The target is a non-specific serine/threonine protein kinase from Cyanobacteriota.

Target sequence: MALQHKFGEIIADRYKIINILGEGNSGITYRVEDLQTKQQIALKAFSFQQMTEWKMMELFEREAQILKQLNHPAIPSYLDYFQVDTETEKTFYIAQQLAEGESLATLVTNGWRGDETEVKRIAIELLKILVYLHLQKPSVIHRDLKPHNIILGNDGKIFLVDFGAVKHTYTNFLKSSYR

Starting minibinder: EKSLLEAIIASFRKKLKELKKAGVFDKEEVPRTARNIAGILFFIRDPDDDFEEFSEEEIEEIIEEIE

Backbone model:
């Protein structure tokens, strides 16, 4: 069902497709060149073609709203949210700063291993990110923490990506608190 | 092997105690977070290891020992 953009295709007269970075429940993520800034960024696309996809569109919009509120070096910065309509479909986009590096899943598959120092450092850095998220108002709970969602850069920095499974504690808190 | 596991558990115990006392993590999120982070750390250390996720009971024992 997901429409894949081709190499070199230009989205919204601005973003030139370079390659696919990943596919998930909430869409396909592309590496693109921003023709206005000449910088490479991540562009996640979700195509809405049927009414049965309403919940998925709602989750995609929620991901954008969550990312927009966040400002942390380990979370790729939100840049924009927009849609492009054709006569047959609507496609929604989230633009974010590109997380340079490889996922822990890819690194390990290719032979990389963490020694004891790296294991401890990564645990601490992940906890710091989760503390930041939990302290947001409303609190942001990342519920899909796994090697595929953690990017390790060449300089040792880590990034947490894919907030498509995240929920706001505010929404759940209101339901449980007002009973 | 044993030294690495002990270091991971000690690190989680210390951080979980601090975060629970600070009110940052609620009771339900602590065991999920501990399980997820431990799984990631064992994966990058030894992906062929027969790591079994901590049971909810085991995680609660770890948390109680922090106090």
């Amino acid at each position: 069902m997901a429409l894949q953009h081709k190499f070199g295709e230009i989205i919204a007269d601005r973003y030139k497709i370079i390659n696919i970075l990943g596919e998930g429940n909430s869409g396909i993520t592309y590496r693109v060149e921003d023709l206005q800034t000449k910088q490479q960024i991540a562009l996640k696309a979700f195509s809405f073609q049927q009414m049965t996809e309403w919940k998925m569109m709602e989750l995609f919009e929620r991901e954008a709203q969550i990312l927009k509120q966040l400002n942390h070096p380990a979370i790729p910065s939100y840049l924009d949210y927009f849609q492009v309509d054709t006569e047959t479909e609507k496609t929604f986009y989230i633009a974010q700063q590109l997380a340079e590096g490889e996922s822990l899943a890819t690194l390990v598959t290719n032979g990389w291993r963490g020694d004891e120092t790296e294991v401890k450092r990564i645990a601490i850095e992940l906890l710091k990110i989760l503390v930041y998220l939990h302290l947001q108002k409303p609190s942001v709970i990342h519920r899909d923490l796994k090697p595929h969602n953690i990017i390790l850069g060449n300089d040792g920095k880590i990034f947490l990506v894919d907030f498509g499974a995240v929920k706001h504690t505010y929404t759940n808190f209101l339901k449980s608190s007002y009973r | 092997e044993k030294s690495l596991l002990e270091a991971i558990i000690a690190s989680f115990r210390k951080k979980l105690k601090e975060l629970k006392k600070a009110g940052v993590f609620d009771k339900e999120e602590v065991p999920r977070t501990a399980r997820n982070i431990a799984g990631i750390l064992f994966f990058i250390r030894d992906p062929d290891d027969d790591f079994e996720e901590f049971s909810e009971e085991e995680i609660e024992e770890i948390i109680e020992e922090i106090e």

Nothing here was measured; all structures and effects on binding are a model's predictions.

The first variant is Ser11→Glu, in the binder's first helix, where serine makes no lasting target contact. Predicted affinity decreases, so the starting design remains the current lead. Glutamate reaches the target's Ile124 and the binder shifts, perhaps because a charge sits poorly against that hydrocarbon side chain.

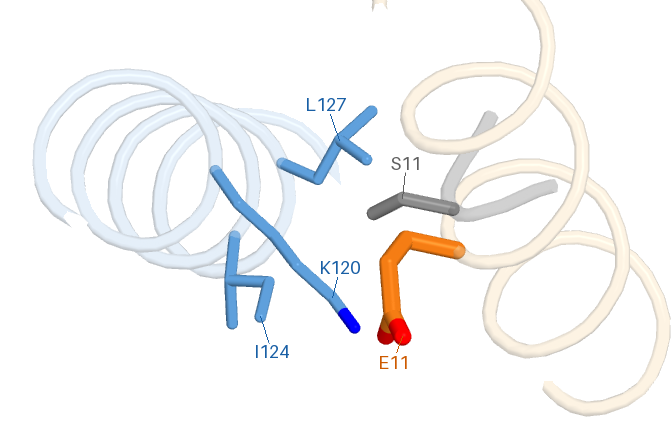
Ser11→Glu near target Lys120, Ile124 and Leu127, with the old side chain gray, the new one orange and target residues blue. Each close-up shows one of several predicted models, with close polar atoms joined by dashes; the text follows the consensus of the predictions, so the two can differ.

Leu19→Glu replaces a first-helix leucine resting on the target's Val131. Once it is made, the binder is expected to grip more loosely than the current lead. Glutamate only grazes target Leu135, and the binder moves. The likely cost is trading a hydrophobic contact for a charge that prefers water.

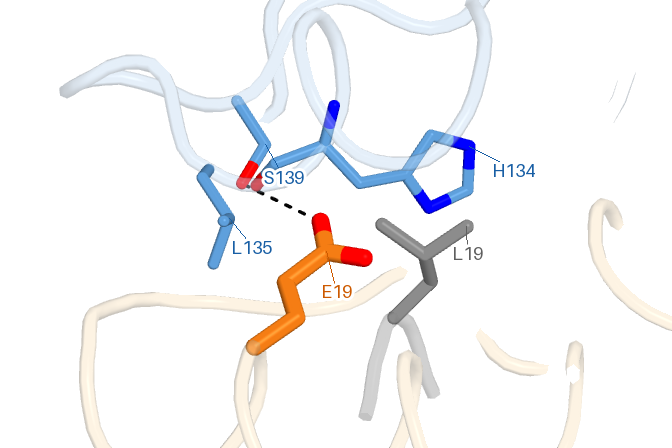
Leu19→Glu beside target His134, Leu135 and Ser139.

Ile40→Thr alters a second-helix residue nestled among the target's Leu145, Lys146, Pro147 and Ile150. The model expects binding to fall. Threonine merely brushes these residues, suggesting that it is too small and polar to fill the pocket.

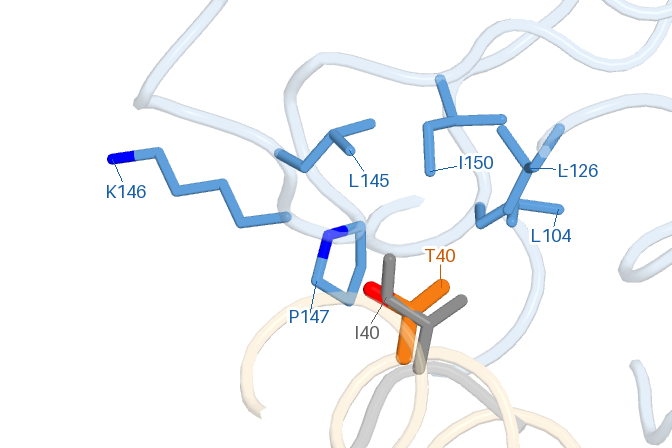
Ile40→Thr among target Leu145, Lys146, Pro147 and Ile150.

Asn36→Arg/Ile44→Val/Pro47→Gly changes the second helix and the following loop. On the target, Leu145 meets the asparagine; Leu104, Val108, Trp112 and Val119 surround the isoleucine; and Val108 and Arg113 touch the proline. Predicted binding improves, and this variant becomes the current lead.

Arg36 keeps the Leu145 contact and hydrogen-bonds to the backbone of target Arg143. Val44 sits against target Leu104, Trp112 and Ile122, preserving a backbone hydrogen bond with Gly114, while Gly47 largely lets go. The added bond or valine's fit may help, but no single change can be credited.

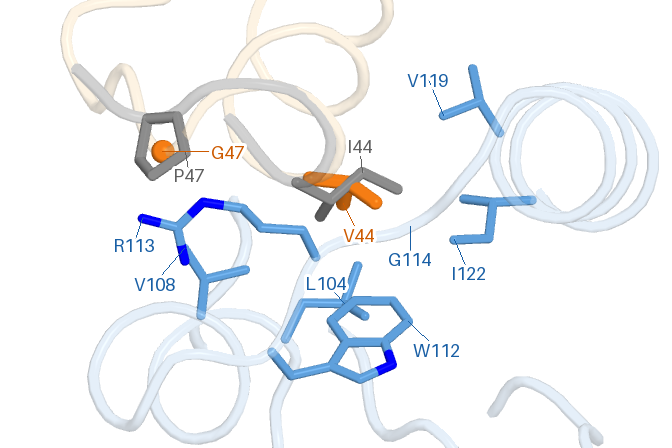
Ile44→Val/Pro47→Gly with target Leu104, Val108, Trp112, Arg113 and Ile122.

Arg32→Gly/Leu41→Ser/Phe43→Lys replaces three second-helix residues. Arg32 lies against the target's similarly charged Arg143, Leu41 against target Val119, Ile122 and Ala123, and Phe43 against target Ala105, Val108 and Pro147. Computed binding comes out far weaker than for the current lead. The binder cannot be placed reliably. Making two hydrophobic contacts polar probably outweighs any relief of repulsion, and glycine may loosen the helix.

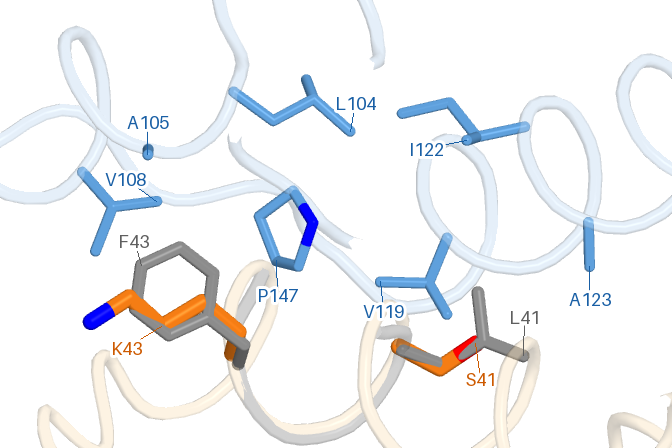
Leu41→Ser/Phe43→Lys with target Ala105, Val108, Val119, Ile122, Ala123 and Pro147.

In Glu29→Ala/Phe43→Tyr/Arg45→Leu, the outgoing glutamate touches target Ile141, the phenylalanine covers target Ala105, Val108 and Pro147, and the arginine skims target Arg113, Gly114 and Val119. Predicted affinity drops sharply. No dependable arrangement emerges. Burying tyrosine's hydroxyl could be costly, although either accompanying change might be responsible.

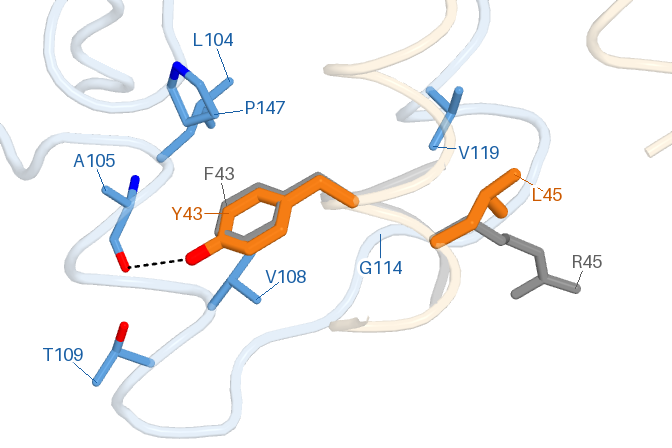
Phe43→Tyr/Arg45→Leu near target Ala105, Val108, Gly114, Val119 and Pro147.

Leu16→Gly/Ile40→Met/Gly47→Gln changes the isoleucine in the target's Leu145 pocket, along with two light contacts: Leu16 with target Leu127, and Gly47 with target Val108 and Arg113. The binder is predicted to hold far more loosely. Its position becomes uncertain. Glycine may destabilize the first helix, and flexible methionine may fit less well than branched isoleucine, but these effects cannot be separated.

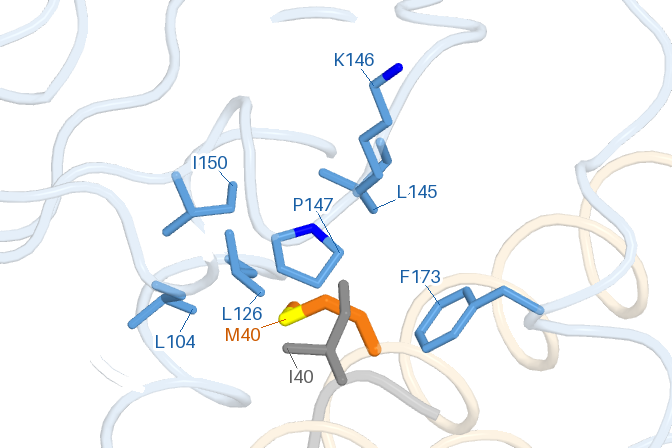
Ile40→Met among target Leu145, Lys146, Pro147, Ile150 and Phe173.

Phe12→Trp/Leu19→Ala/Arg32→Trp spans both helices. Phe12 rests on target Ala123 and Leu127, Leu19 on target Leu127 and Val131, and Arg32 on target Arg143. The model expects binding to fall steeply. Trp12 keeps only the Leu127 contact, neither Ala19 nor Trp32 engages the target steadily, and the binder shifts. Poorer packing along the first helix is a plausible cause.

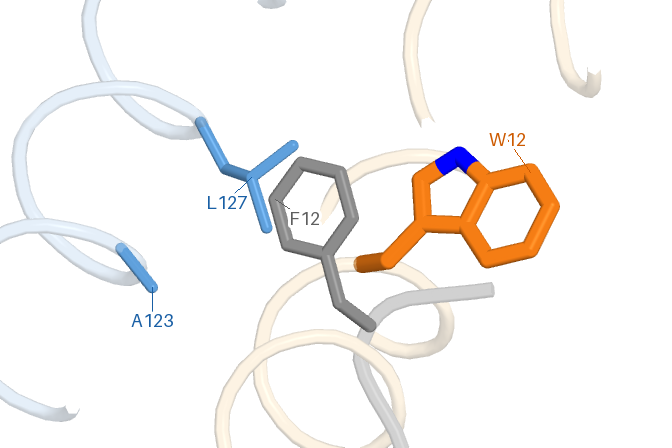
Phe12→Trp beside target Ala123 and Leu127.

Arg45→Tyr replaces an arginine lightly touching the target's Arg113, Gly114 and Val119. Predicted binding worsens greatly. Tyrosine settles on Val119, and binder Phe25 gains a contact with target Leu130, neither of which explains the loss.

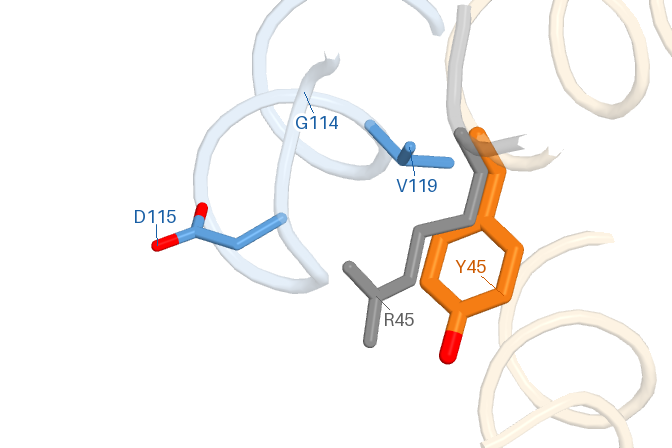
Arg45→Tyr near target Gly114, Asp115 and Val119.

Ile37→Val trims a second-helix side chain lying against the target's Leu126 and Leu145. Computed binding comes out stronger, so the change joins Arg36, Val44 and Gly47 in the current lead. Valine only grazes the two leucines, and binder Arg36 loses its hydrogen bond to target Arg143. Relief of crowding is possible, but the contacts alone do not account for the gain.

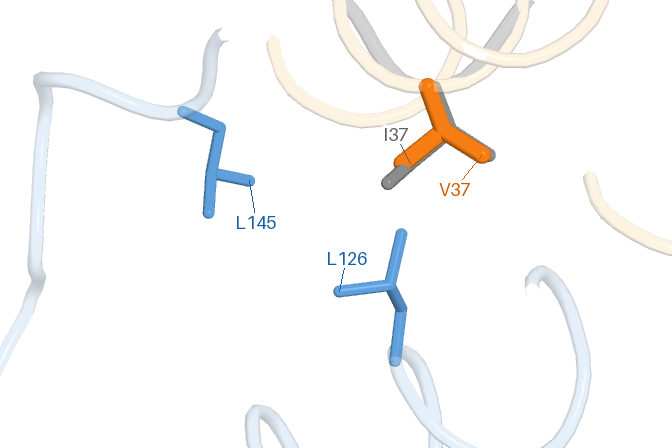
Ile37→Val beside target Leu126 and Leu145.

Ile40→Thr returns in this new background, where isoleucine still contacts the target's Leu145, Lys146, Pro147 and Ile150. Predicted affinity decreases greatly. Threonine retains only Pro147, and a new salt bridge between binder Arg36 and target Asp144 does not compensate. Again, the pocket appears to need more hydrophobic bulk.

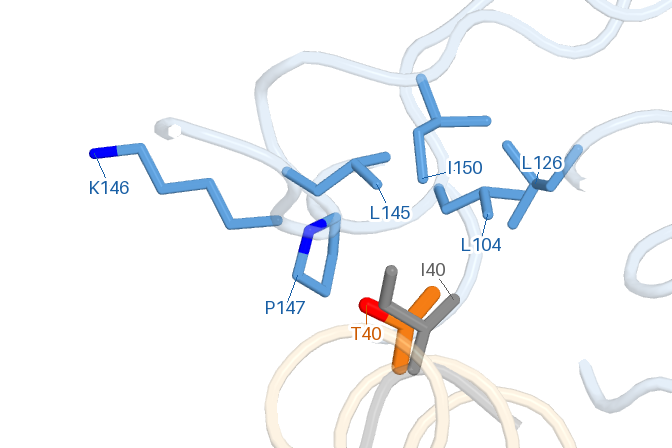
Ile40→Thr with target Leu145, Lys146, Pro147 and Ile150.

Ala22→Tyr enlarges a first-helix residue with no stable target contact. The modelled grip becomes much looser than the current lead's. Tyrosine finds no partner either, and the binder shifts: Phe12 leaves target Ala123, Leu19 leaves target Leu127, and Val24 loses its backbone hydrogen bond to target His134. The ring may disturb how the helix and adjoining loop sit.

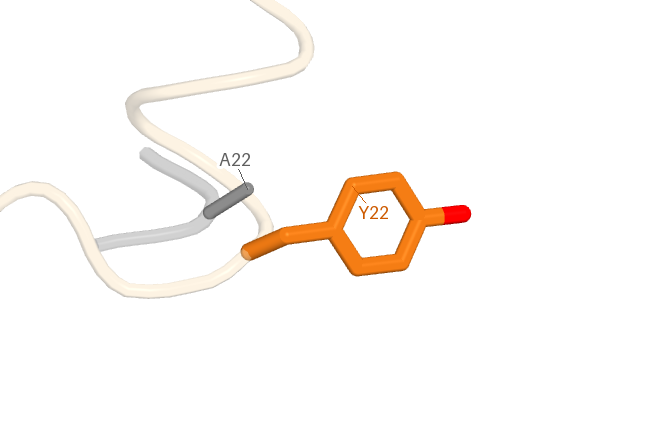
Ala22→Tyr, with no target residue near enough to draw.

Lys15→Tyr/Ala22→Tyr/Asp46→Thr combines that change with two others, at a lysine lying on target Leu127 and an aspartate brushing target Arg113. The model expects a large fall in binding. Tyr15 reaches target Leu127, Leu130 and His134, Tyr22 meets target Leu135, and Thr46 forms a backbone hydrogen bond to Arg113. However, the binder moves, and its Leu4, Ile8 and Phe12 lose target Glu116, Lys120 and Ala123, respectively. The new contacts seem to come at the expense of the first helix's seating.

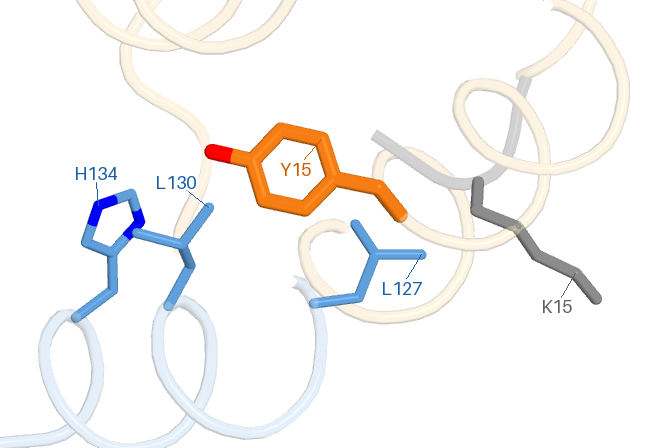
Lys15→Tyr beside target Leu127, Leu130 and His134.

Lys15→Tyr is next made alone, replacing the lysine on target Leu127. Predicted binding worsens severely. Tyrosine contacts target Leu127, Leu130 and Val131 and hydrogen-bonds to His134, but binder Leu4, Ile8 and Phe12 lose the same partners as before. This change is thus enough to cause that disruption, possibly by levering the helix out of place.

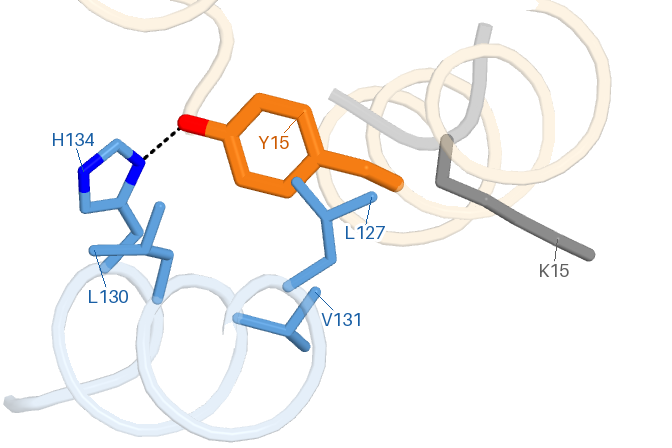
Lys15→Tyr with target Leu127, Leu130, Val131 and His134.

In Ile8→Phe/Glu29→Leu/Leu41→Phe, the original isoleucine touches target Lys120, the glutamate target His134 and Ile141, and the leucine target Val119, Ile122 and Ala123. Computed binding comes out far weaker than for the current lead. The model finds no trustworthy placement. The rings may be too bulky against the target helix, though none of the changes is tested alone.

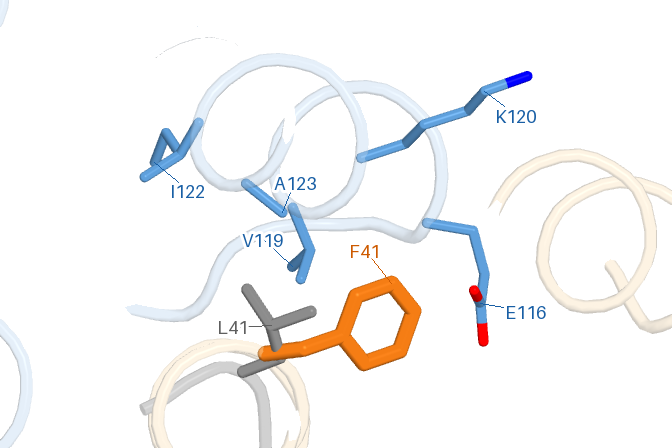
Leu41→Phe near target Val119, Lys120, Ile122 and Ala123.

Val30→Asp changes a second-helix residue without a persistent target contact. Predicted affinity decreases steeply. Aspartate also stays off the target, while binder Phe25 takes over from Leu19 on target Val131. An indirect effect seems likely, since aspartate is a poor helix former and could upset the binder's own packing.

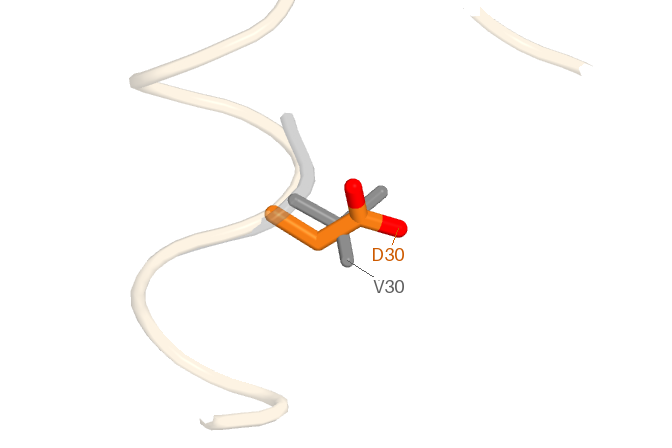
Val30→Asp, with no target residue close enough to show.

Arg45→Tyr is repeated on the current lead, whose arginine now forms a salt bridge with target Glu116 and leans on Val119. The binder is expected to grip about as tightly, and the change is not kept. Tyrosine lies across target Asp115, Glu116 and Val119. That packing may offset the lost salt bridge, but the earlier large drop suggests that tolerance depends on the background.

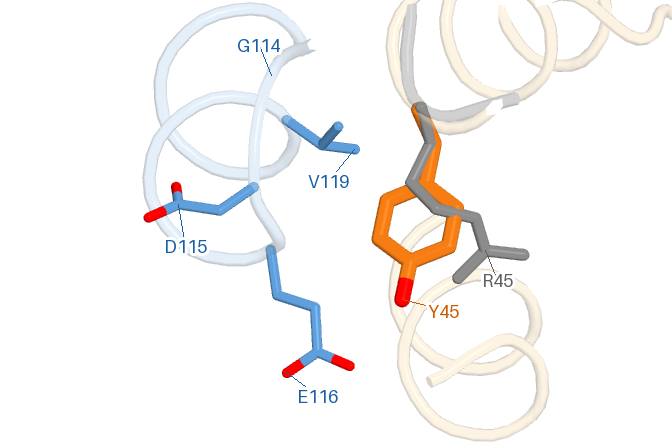
Arg45→Tyr beside target Asp115, Glu116 and Val119.

Ser11→Glu is also repeated, at a serine that still has no regular target partner. The model expects binding to fall sharply. Glutamate again meets target Ile124 and the binder shifts, with its Ile8, Phe12 and Leu19 losing target Lys120, Ala123 and Leu127, respectively. One poorly matched contact apparently displaces better ones.

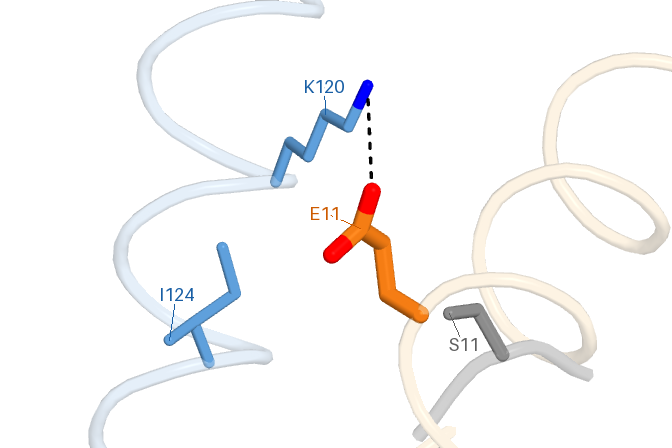
Ser11→Glu near target Lys120 and Ile124.

The best design overall carries Asn36→Arg/Ile37→Val/Ile44→Val/Pro47→Gly. It has a confidently modelled interface and is predicted to bind far better than the starting design.

Final sequence: EKSLLEAIIASFRKKLKELKKAGVFDKEEVPRTARRVAGILFFVRDGDDDFEEFSEEEIEEIIEEIE

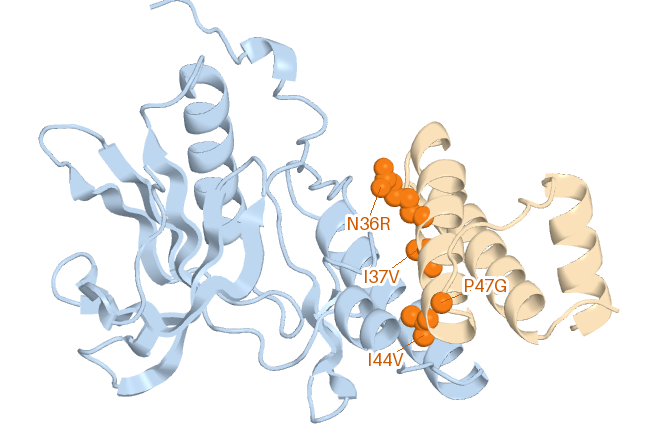
The final complex, with the target pale blue, the binder pale orange and side chains that differ from the start as orange spheres.

The predictions favor a binder whose second helix presents closely fitted hydrophobic side chains. Ile40, against target Leu145, Lys146, Pro147 and Ile150, has the clearest support, since threonine loses in two backgrounds. Leu41 on target Val119, Ile122 and Ala123, and Phe43 on target Ala105, Val108 and Pro147, also look worth keeping, although they are changed only in combinations. Valine is preferred to isoleucine at binder position 37. Arg36, Val44 and Gly47 are supported as a group, with Val44 maintaining the backbone bond to target Gly114.

On the first helix and its loop, the predictions favor keeping Ile8, Phe12, Lys15, Leu19 and Val24 seated along the target helix from Lys120 to Leu135, with small residues at binder positions 11 and 22. They disfavor acidic side chains at binder positions 11, 19 and 30, and tyrosine at 15 or 22, while tyrosine at 45 is neutral at best. Extra contacts bring no predicted benefit when they unseat the first helix.